# Designing a nanobody against a KdsC family phosphatase

The target was a KdsC family phosphatase from Gammaproteobacteria, and the sequence used may represent just one domain. The binding site lay mainly on helices and a connecting loop near its C-terminal end. Every structure and binding outcome described here was predicted by computation, and none was measured.

Target sequence: MRDKYTGIQLVLFDVDGVLTDGGLNITSEGEIYKQFNVKDGVAIALLKAHGIRTGVVSGKQSAALDYRCKQLALDVIITGCSDKLSAAQRLVSEMNIAPSQIVFVGDDIIDLSVMDFVGVSYSPADGHVLAKRRADIILECPGGAGVAREVAEHILFSRGLSLEEMYQPLLIKDERTIVVQ

Starting nanobody sequence: QVQLVESGGGLVQAGGSLRLSCAASGRDLNDYVLGWFRQAPGKEREFVAAIRWAYGWPYYADSVKGRFTISRDNAKNTVYLQMNSLKPEDTAVYYCAAMDETKGRLDNPENYEYWGQGTQVTVSS

A model of the two together, with the target as the first chain:
Amino acid sequence: MRDKYTGIQLVLFDVDGVLTDGGLNITSEGEIYKQFNVKDGVAIALLKAHGIRTGVVSGKQSAALDYRCKQLALDVIITGCSDKLSAAQRLVSEMNIAPSQIVFVGDDIIDLSVMDFVGVSYSPADGHVLAKRRADIILECPGGAGVAREVAEHILFSRGLSLEEMYQPLLIKDERTIVVQ
Amino acid sequence: QVQLVESGGGLVQAGGSLRLSCAASGRDLNDYVLGWFRQAPGKEREFVAAIRWAYGWPYYADSVKGRFTISRDNAKNTVYLQMNSLKPEDTAVYYCAAMDETKGRLDNPENYEYWGQGTQVTVSS
Repeated sequence: MRDKYTGIQLVLFDVDGVLTDGGLNITSEGEIYKQFNVKDGVAIALLKAHGIRTGVVSGKQSAALDYRCKQLALDVIITGCSDKLSAAQRLVSEMNIAPSQIVFVGDDIIDLSVMDFVGVSYSPADGHVLAKRRADIILECPGGAGVAREVAEHILFSRGLSLEEMYQPLLIKDERTIVVQ
Repeated sequence: QVQLVESGGGLVQAGGSLRLSCAASGRDLNDYVLGWFRQAPGKEREFVAAIRWAYGWPYYADSVKGRFTISRDNAKNTVYLQMNSLKPEDTAVYYCAAMDETKGRLDNPENYEYWGQGTQVTVSS
């Protein structure tokens, strides 16, 4: 029987309140920018180096989010999504993976059904109390402060790797694209 | 230097429980992984469990998953190993050890710089 962390093949992040601090920057022309953390870029590269695909599932869409997702070369980009559970269920079929191989990071009540569906769920430290109670792991990091890095490191530590061992693939690659933060 | 002192070993019947303690001193533990290893007579030292001190993240050997729980108490600088559903094959000297969290694989005893003296656990059938 495979350990649940060894079997993880996809990590999905909510965006607002997870990859961001939950702040919205809204003008009469909509949301024109979002603030992301450079630590999350390193986390995506780290997960990719260990054969784990990455993506976002967001109820919101914006040009800033689209740009960040493309910049990070995410494997799954689901934005403007009204039904996150259905989207996750479609991924099971489309990517030929089991729910037990998916990680989801969510922070609020609209995330609960997806958190129950996946194999491992996380919540940031400042997530809603109901999300934190449903999560398998409550992070030390609040939303927007490098949540994806803590998630990536926790998964890889749970596979028996210390910090230098988990980062070794990035340390021996001399490619400028790895520094996309 | 890190000094490690184990306690809590003893004799217990199969199916029983014991809790081991490892008191650490000498340094701030935030840069360390603390682990438990065990050695039965005539066998090599075997990894049991490890914990990343700063975050409390655990890692377990397959042979003990679901039966053993590693935890730590920051205020007491102490690591615990709660051993439940004990089996005769768990009989061994249990060692507490510490490694730099950057060093390498958590289950490789060669990566651990500091070691305690060990405490005997005997599980009778």

Residues are numbered sequentially along each chain, without an antibody numbering scheme. The core of the site ran from target Glu150 to Glu165, with the aromatic Phe157 among several acidic residues. The 125-residue binder approached it mostly through its CDR2 and CDR3 loops. Each trial was built on the best design so far, called the current lead, and compared with it.

## Trial 1: Thr102 to Asn

Binder Thr102, in CDR3, only grazed target Ser162, Leu163 and Glu164. With Asn in its place, the binder was predicted to hold the target more loosely than the current lead, and the mutation was dropped.

Asn102 made the same marginal contacts, while binder Leu106 gained one with target Leu161. These contacts did not explain the decline, although the branched threonine may have suited the loop's shape better.

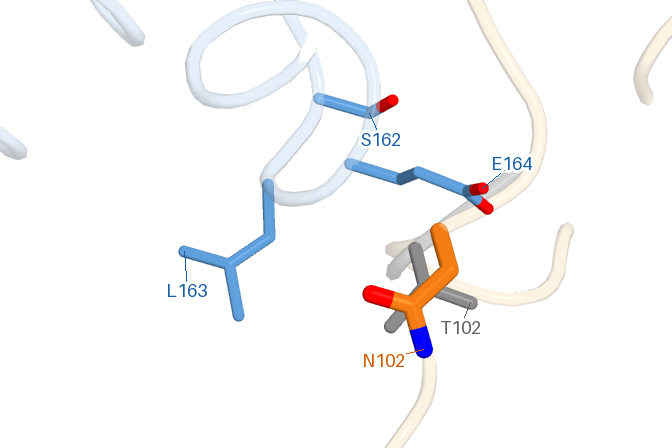
Binder Thr102 to Asn beside target Ser162, Leu163 and Glu164, with the old side chain in gray, the new one in orange and target residues in blue. Dashes in these pictures mark polar contacts in a single prediction; the discussion ignores those that don't recur across predictions.

## Trial 2: Tyr59 to Phe and Gly104 to Arg

In CDR2, binder Tyr59 lay against target Ser158, Arg159 and Gly160. In CDR3, binder Gly104 used its backbone to hydrogen-bond with target Ser162. According to the model, the pair likely diminished binding greatly, so it was discarded.

No reliable docked structure emerged. A long arginine may not have fitted where glycine ran so close to the target, but the loss of the tyrosine hydroxyl was not tested separately.

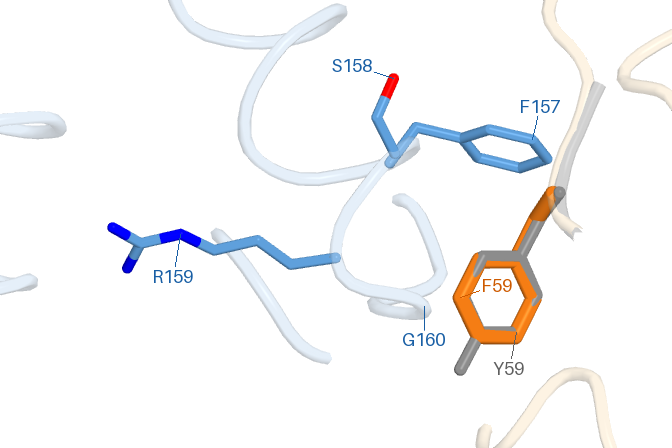
Binder Tyr59 to Phe, shown with target Phe157, Ser158, Arg159 and Gly160.

## Trial 3: Tyr59 to Phe and Gly104 to Ser

Binder Tyr59, resting on target Ser158 to Gly160, again became Phe, while binder Gly104, bonded to target Ser162, received a small side chain. The combination badly hurt predicted binding and was not kept.

Phe59 preserved the tyrosine's contacts. Ser104 still bonded to target Ser162, but no longer backbone to backbone. Binder Lys103 picked up a bond to that serine, and binder Leu106 lost its backbone pairing with target Gly160. This rearrangement suggested that CDR3 needed glycine's flexibility, though neither mutation was isolated.

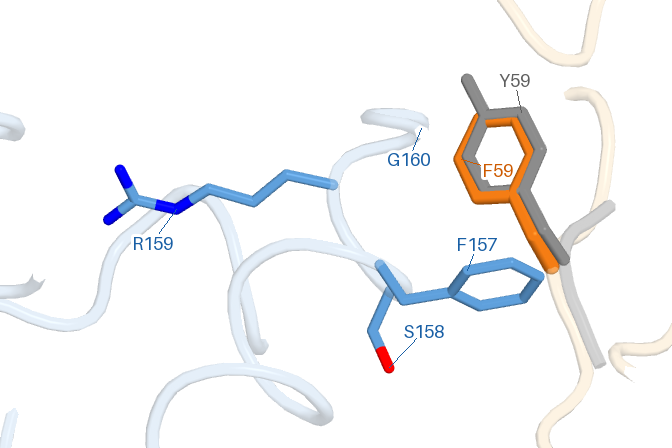
Binder Tyr59 to Phe, with target residues Phe157 through Gly160.

## Trial 4: Tyr59 to Val

Here binder Tyr59, which spanned target Ser158, Arg159 and Gly160, was changed alone. The resulting design was modelled as a looser binder than the current lead, which stayed in place.

Val59 touched target Phe157 and Ser158 but reached neither Arg159 nor Gly160. The short, branched side chain probably left the turn at the end of the target helix uncovered.

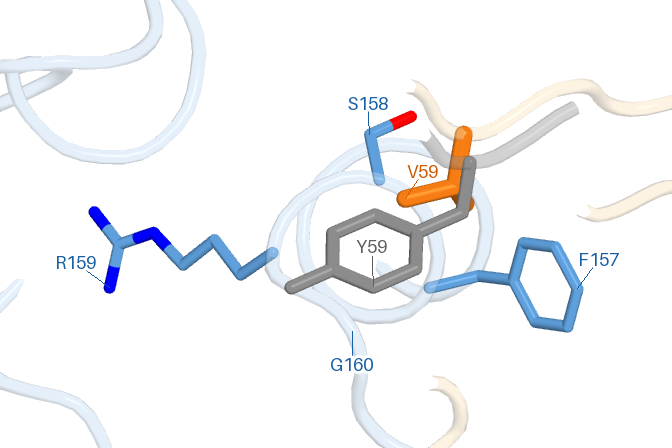
Binder Tyr59 to Val near target Phe157, Ser158, Arg159 and Gly160.

## Trial 5: Val33 to Met and Tyr59 to Glu

Binder Val33, in CDR1, sat against target Phe157, and binder Tyr59 covered target Ser158 to Gly160. The model indicated that these mutations likely weakened binding severely, and both were abandoned.

The complex could not be modelled with confidence. Methionine may have crowded target Phe157, or glutamate may have put a charge where an uncharged surface had packed. The trial could not separate these explanations.

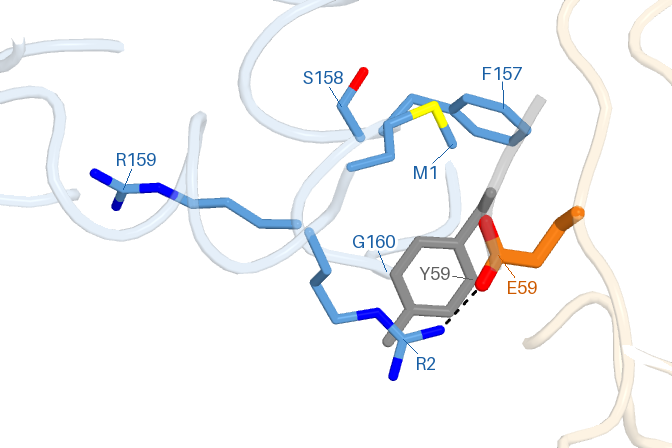
Binder Tyr59 to Glu, drawn with target Met1, Arg2 and Phe157 through Gly160.

## Trial 6: Trp57 to Phe

Binder Trp57, in CDR2, lay along a target helix, touching Glu150, Glu153, His154 and Phe157. Substituting Phe did great harm to computed binding, so tryptophan was retained.

The variant had no dependable bound position. Since this mutation stood alone, an aromatic ring by itself appeared insufficient. The broad indole of tryptophan was probably needed to span successive turns of the helix.

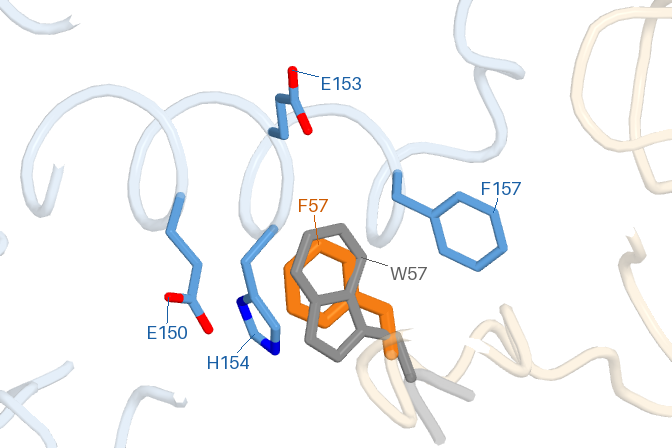
Binder Trp57 to Phe beside target Glu150, Glu153, His154 and Phe157.

## Trial 7: Met99 to Lys

Binder Met99, in CDR3, made only glancing contact with target Ser162. The lysine variant was predicted to be a tighter binder, and it became the current lead.

Lys99 formed a hydrogen bond with target Ser162. Nearby contacts shifted too: binder Thr102 gained a backbone pairing with target Glu164, binder Glu101 lost its pairing with target Leu163, and binder Leu106 no longer rested on target Ser162. Lysine offered methionine's reach with a hydrogen-bond donor at the tip, which likely suited the serine. Its positive charge may also have complemented the acidic surroundings.

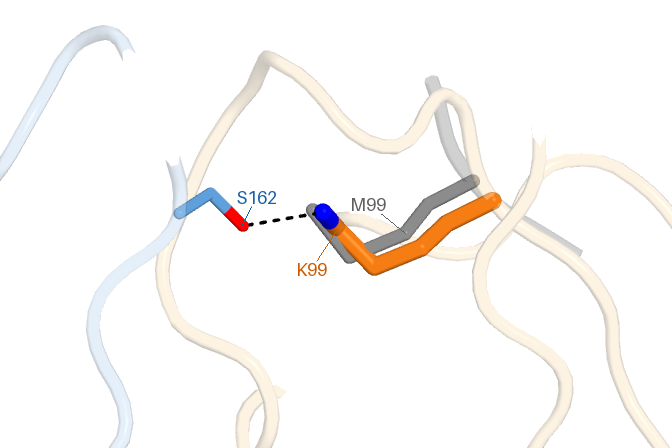
Binder Met99 to Lys next to target Ser162.

## Trial 8: Arg105 to Tyr and Leu106 to Met

In the current lead, the backbone of binder Arg105 hydrogen-bonded to target Glu165. Its CDR3 neighbor Leu106 touched target Phe157 and paired backbones with target Gly160. By the model's account, changing both likely reduced binding, and they were left as they had been.

Tyr105 lay against target Leu161 and Glu165, and Met106 still touched target Phe157 and Gly160, but the hydrogen bonds at both positions were gone. The added packing apparently did not compensate, and either mutation could have been responsible.

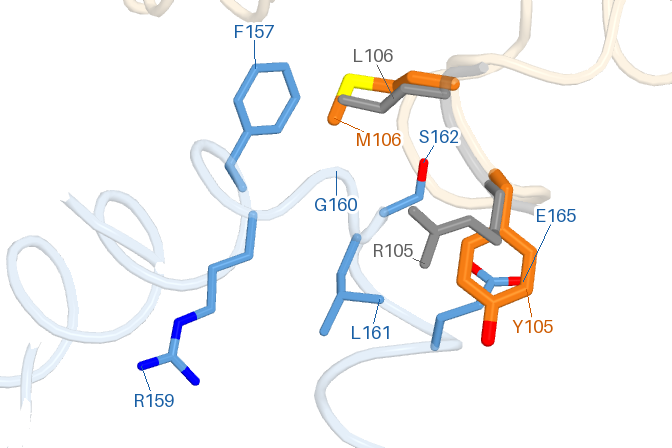
Binder Arg105 to Tyr and Leu106 to Met, with target Phe157, Arg159 through Ser162, and Glu165.

## Trial 9: Ile51 to Phe and Arg105 to Lys

Binder Ile51, in CDR2, only brushed target Phe157, while binder Arg105 had its backbone bond to target Glu165. Together the mutations sharply impaired predicted binding and were set aside.

The model found no convincing way to dock this variant. Position 51 usually faces into the nanobody fold, so a bulky ring might have distorted CDR2. Lysine kept the charge at 105 but lacked arginine's flat, multi-donor tip, so it may have contributed too.

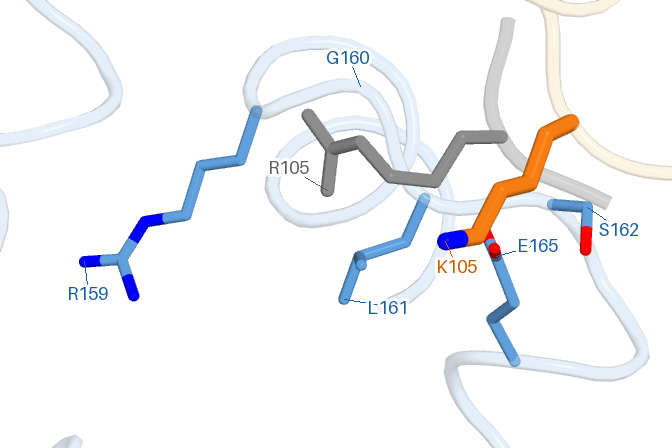
Binder Arg105 to Lys, shown with target Arg159 through Ser162 and Glu165.

## Trial 10: Arg52 to Phe and Tyr55 to Leu

Binder Arg52, in CDR2, contacted target Phe157; the salt bridge it had made with target Glu153 in the starting design was absent from the current lead. Binder Tyr55, in the same loop, rested on target Glu140 and Glu150. The double mutant was computed to bind far more loosely and was not carried forward.

Phe52 still touched target Phe157, whereas Leu55 reached target Glu140 but not Glu150. Lost coverage at 55 or an awkward rigid ring at 52 could each have caused the drop.

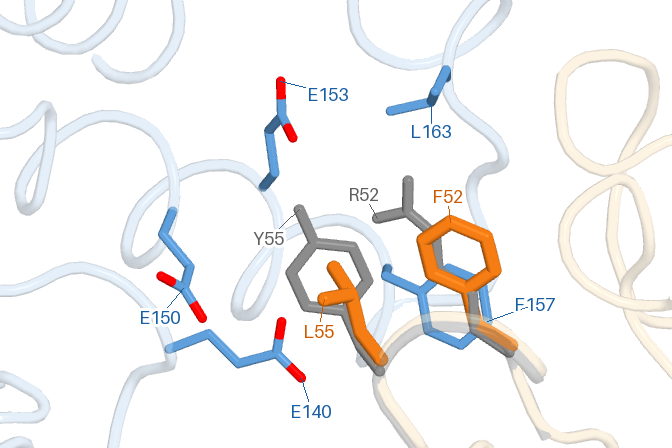
Binder Arg52 to Phe and Tyr55 to Leu among target Glu140, Glu150, Glu153, Phe157 and Leu163.

## Trial 11: Val33 to Tyr

Binder Val33, which bordered target Phe157, was replaced with a large aromatic residue. The prediction was that this likely diminished binding by a wide margin, so valine stayed.

No trustworthy complex was obtained. As with the methionine in trial 5, the larger side chain may have exceeded the room beside target Phe157, and here no second mutation clouded the result.

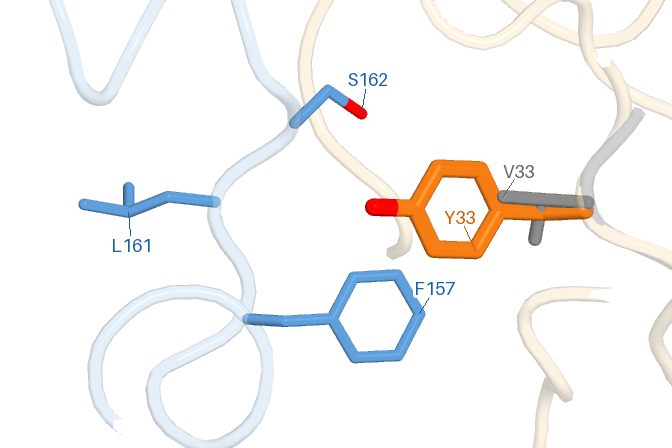
Binder Val33 to Tyr, with the variant laid onto the earlier design's pose near target Phe157, Leu161 and Ser162.

## Trial 12: Lys103 to Asn

Binder Lys103, in CDR3, leaned on target Glu164. Changing it to Asn hurt modelled binding, and the current lead was unchanged.

Asn103 left target Glu164 and made a backbone hydrogen bond to target Ser162, while binder Thr102 packed against the glutamate instead. A long, positive side chain probably suited this acidic edge better than a short, neutral one.

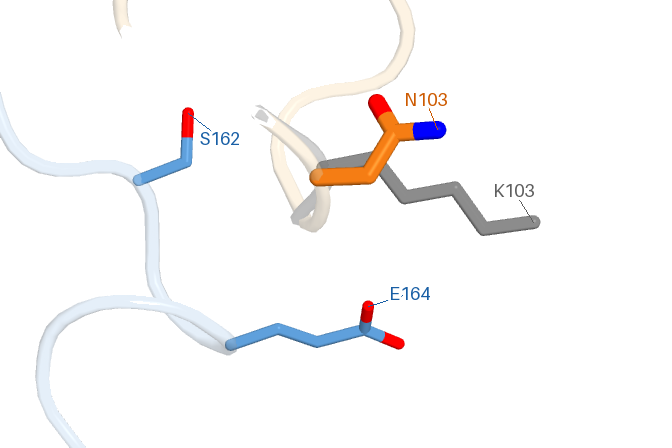
Binder Lys103 to Asn beside target Ser162 and Glu164.

## Trial 13: Trp57 to Phe and Thr102 to Ser

Binder Trp57 covered target Glu150, Glu153, His154 and Phe157. Binder Thr102 now touched target Leu163 and paired backbones with target Glu164. This variant was expected to be a much looser binder than the current lead and was rejected.

Its placement on the target was uncertain. Phe57 alone had produced the same result in trial 6, so it was the likely cause, and little could be learned about Ser102.

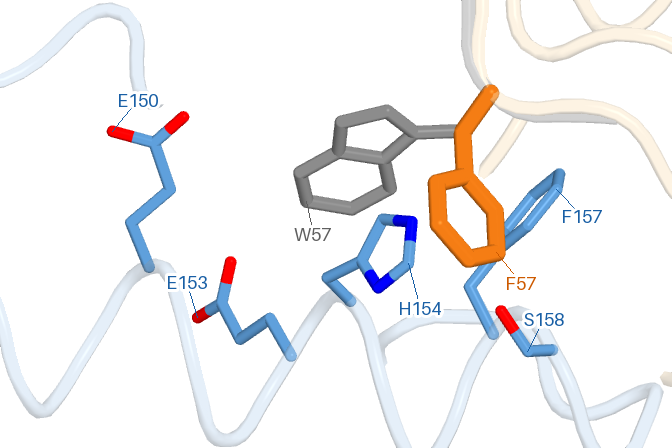
Binder Trp57 to Phe, with the variant laid onto the earlier design's pose beside target Glu150, Glu153, His154, Phe157 and Ser158.

## Trial 14: Lys103 to His and Gly104 to His

Binder Lys103 contacted target Glu164, and the backbone of binder Gly104 bonded to target Ser162. The model suggested that the two histidines likely cost a great deal of binding, and neither was kept.

Docking gave no credible structure. Histidine would have removed most of the positive charge at 103 and added bulk at 104. Both fitted earlier patterns, but their separate effects remained unknown.

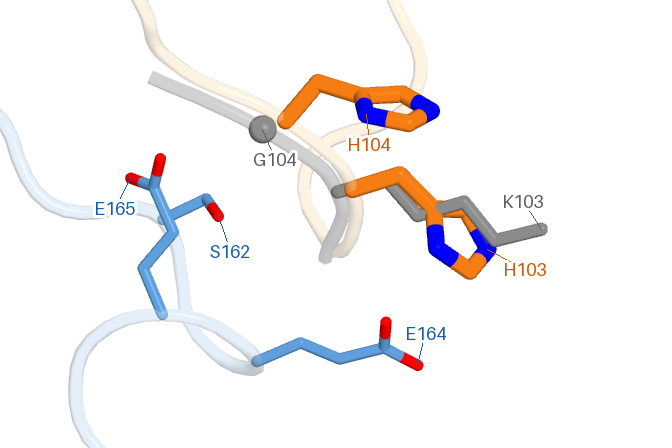
Binder Lys103 to His and Gly104 to His near target Ser162, Glu164 and Glu165.

## Trial 15: Tyr59 to Met

Binder Tyr59, still lying across target Ser158, Arg159 and Gly160, was exchanged for a long, flexible residue. This neither clearly helped nor hurt predicted binding, so the current lead kept its tyrosine.

Met59 lost contact with target Arg159 but retained Ser158 and Gly160, the latter having been beyond valine's reach. Length therefore seemed to matter more than a ring or hydroxyl, which also cast further suspicion on the Gly104 mutations in trials 2 and 3.

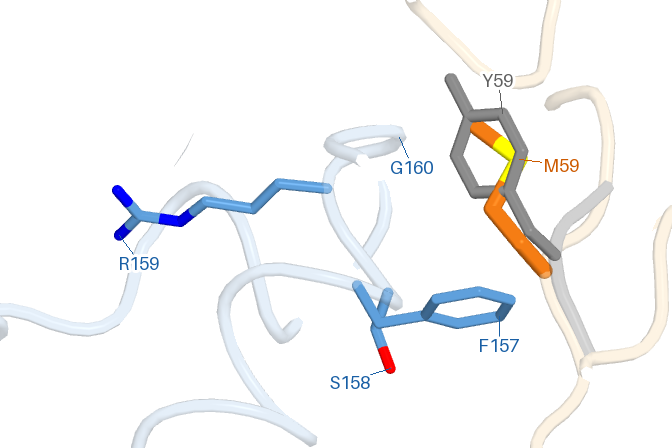
Binder Tyr59 to Met, drawn with target Phe157, Ser158, Arg159 and Gly160.

## Trial 16: Arg52 to Leu and Glu101 to Tyr

Binder Arg52 rested on target Phe157, while binder Glu101, in CDR3, scarcely reached target Ser162 and Leu163. The resulting binder was predicted to hold the target more tightly, and it became the current lead.

Leu52 maintained the contact with target Phe157. Tyr101 packed against target Phe157 and Leu163, and its backbone bonded to target Ser162 and Leu163. Binder Arg105 gained a hydrogen bond to the backbone of target Arg159, while binder Val33 lost its contact with target Phe157. Replacing two charged residues with less polar ones plausibly suited this hydrophobic patch, though neither could be credited alone.

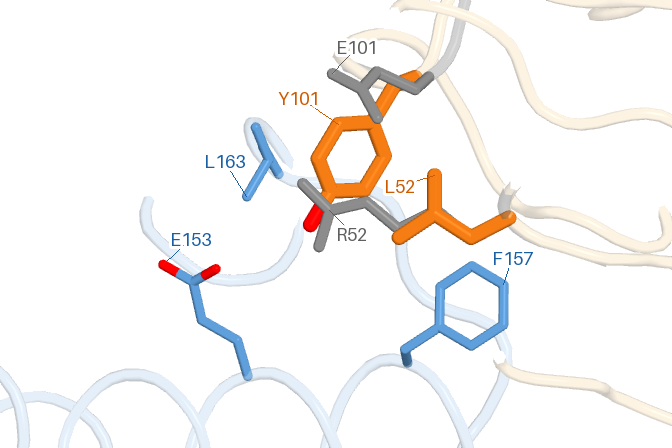
Binder Arg52 to Leu and Glu101 to Tyr with target Glu153, Phe157 and Leu163.

## The final design

The best design overall came from trial 16 and carried Arg52 to Leu, Met99 to Lys and Glu101 to Tyr. It was predicted to bind far better than the starting nanobody, with a confidently modelled interface.

Final sequence: QVQLVESGGGLVQAGGSLRLSCAASGRDLNDYVLGWFRQAPGKEREFVAAILWAYGWPYYADSVKGRFTISRDNAKNTVYLQMNSLKPEDTAVYYCAAKDYTKGRLDNPENYEYWGQGTQVTVSS

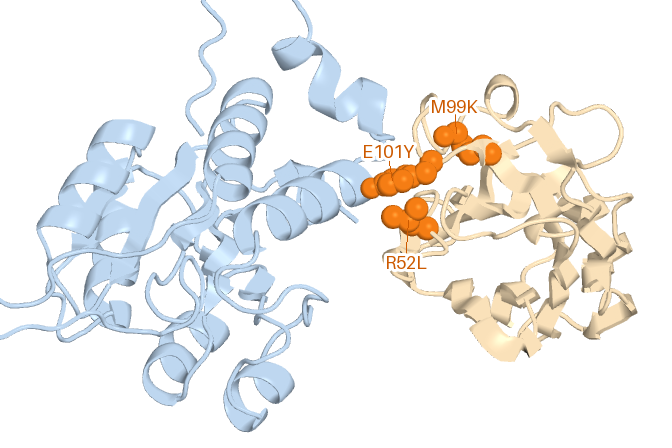
The whole final complex, with the target in pale blue, the binder in pale orange and side chains that differ from the start as orange spheres.

## What this target wants from a binder

The predictions favored surrounding target Phe157 with hydrophobic and aromatic side chains, supplied by binder Leu52, Trp57, Tyr101 and Leu106. Position 57 needed tryptophan's breadth, and position 59 needed an uncharged side chain long enough to reach target Gly160, such as Tyr or Met. At the margins, binder Tyr55 covered target Glu140 and Glu150, and framework Lys65 formed a salt bridge with target Asp3, a contact that was never tested.

Along target Arg159 to Glu165, the models favored a CDR3 held by hydrogen bonds, many through its backbone. They preferred binder Lys99 as a donor to target Ser162, threonine at 102 and lysine at 103. Binder Gly104, Arg105 and Leu106 also appeared worth preserving, although they were only changed in pairs.

The predictions argued against enlarging binder Val33, shrinking Trp57, shortening position 59 to valine, or adding a side chain at 104. New packing that came at the expense of CDR3's backbone hydrogen bonds was also disfavored.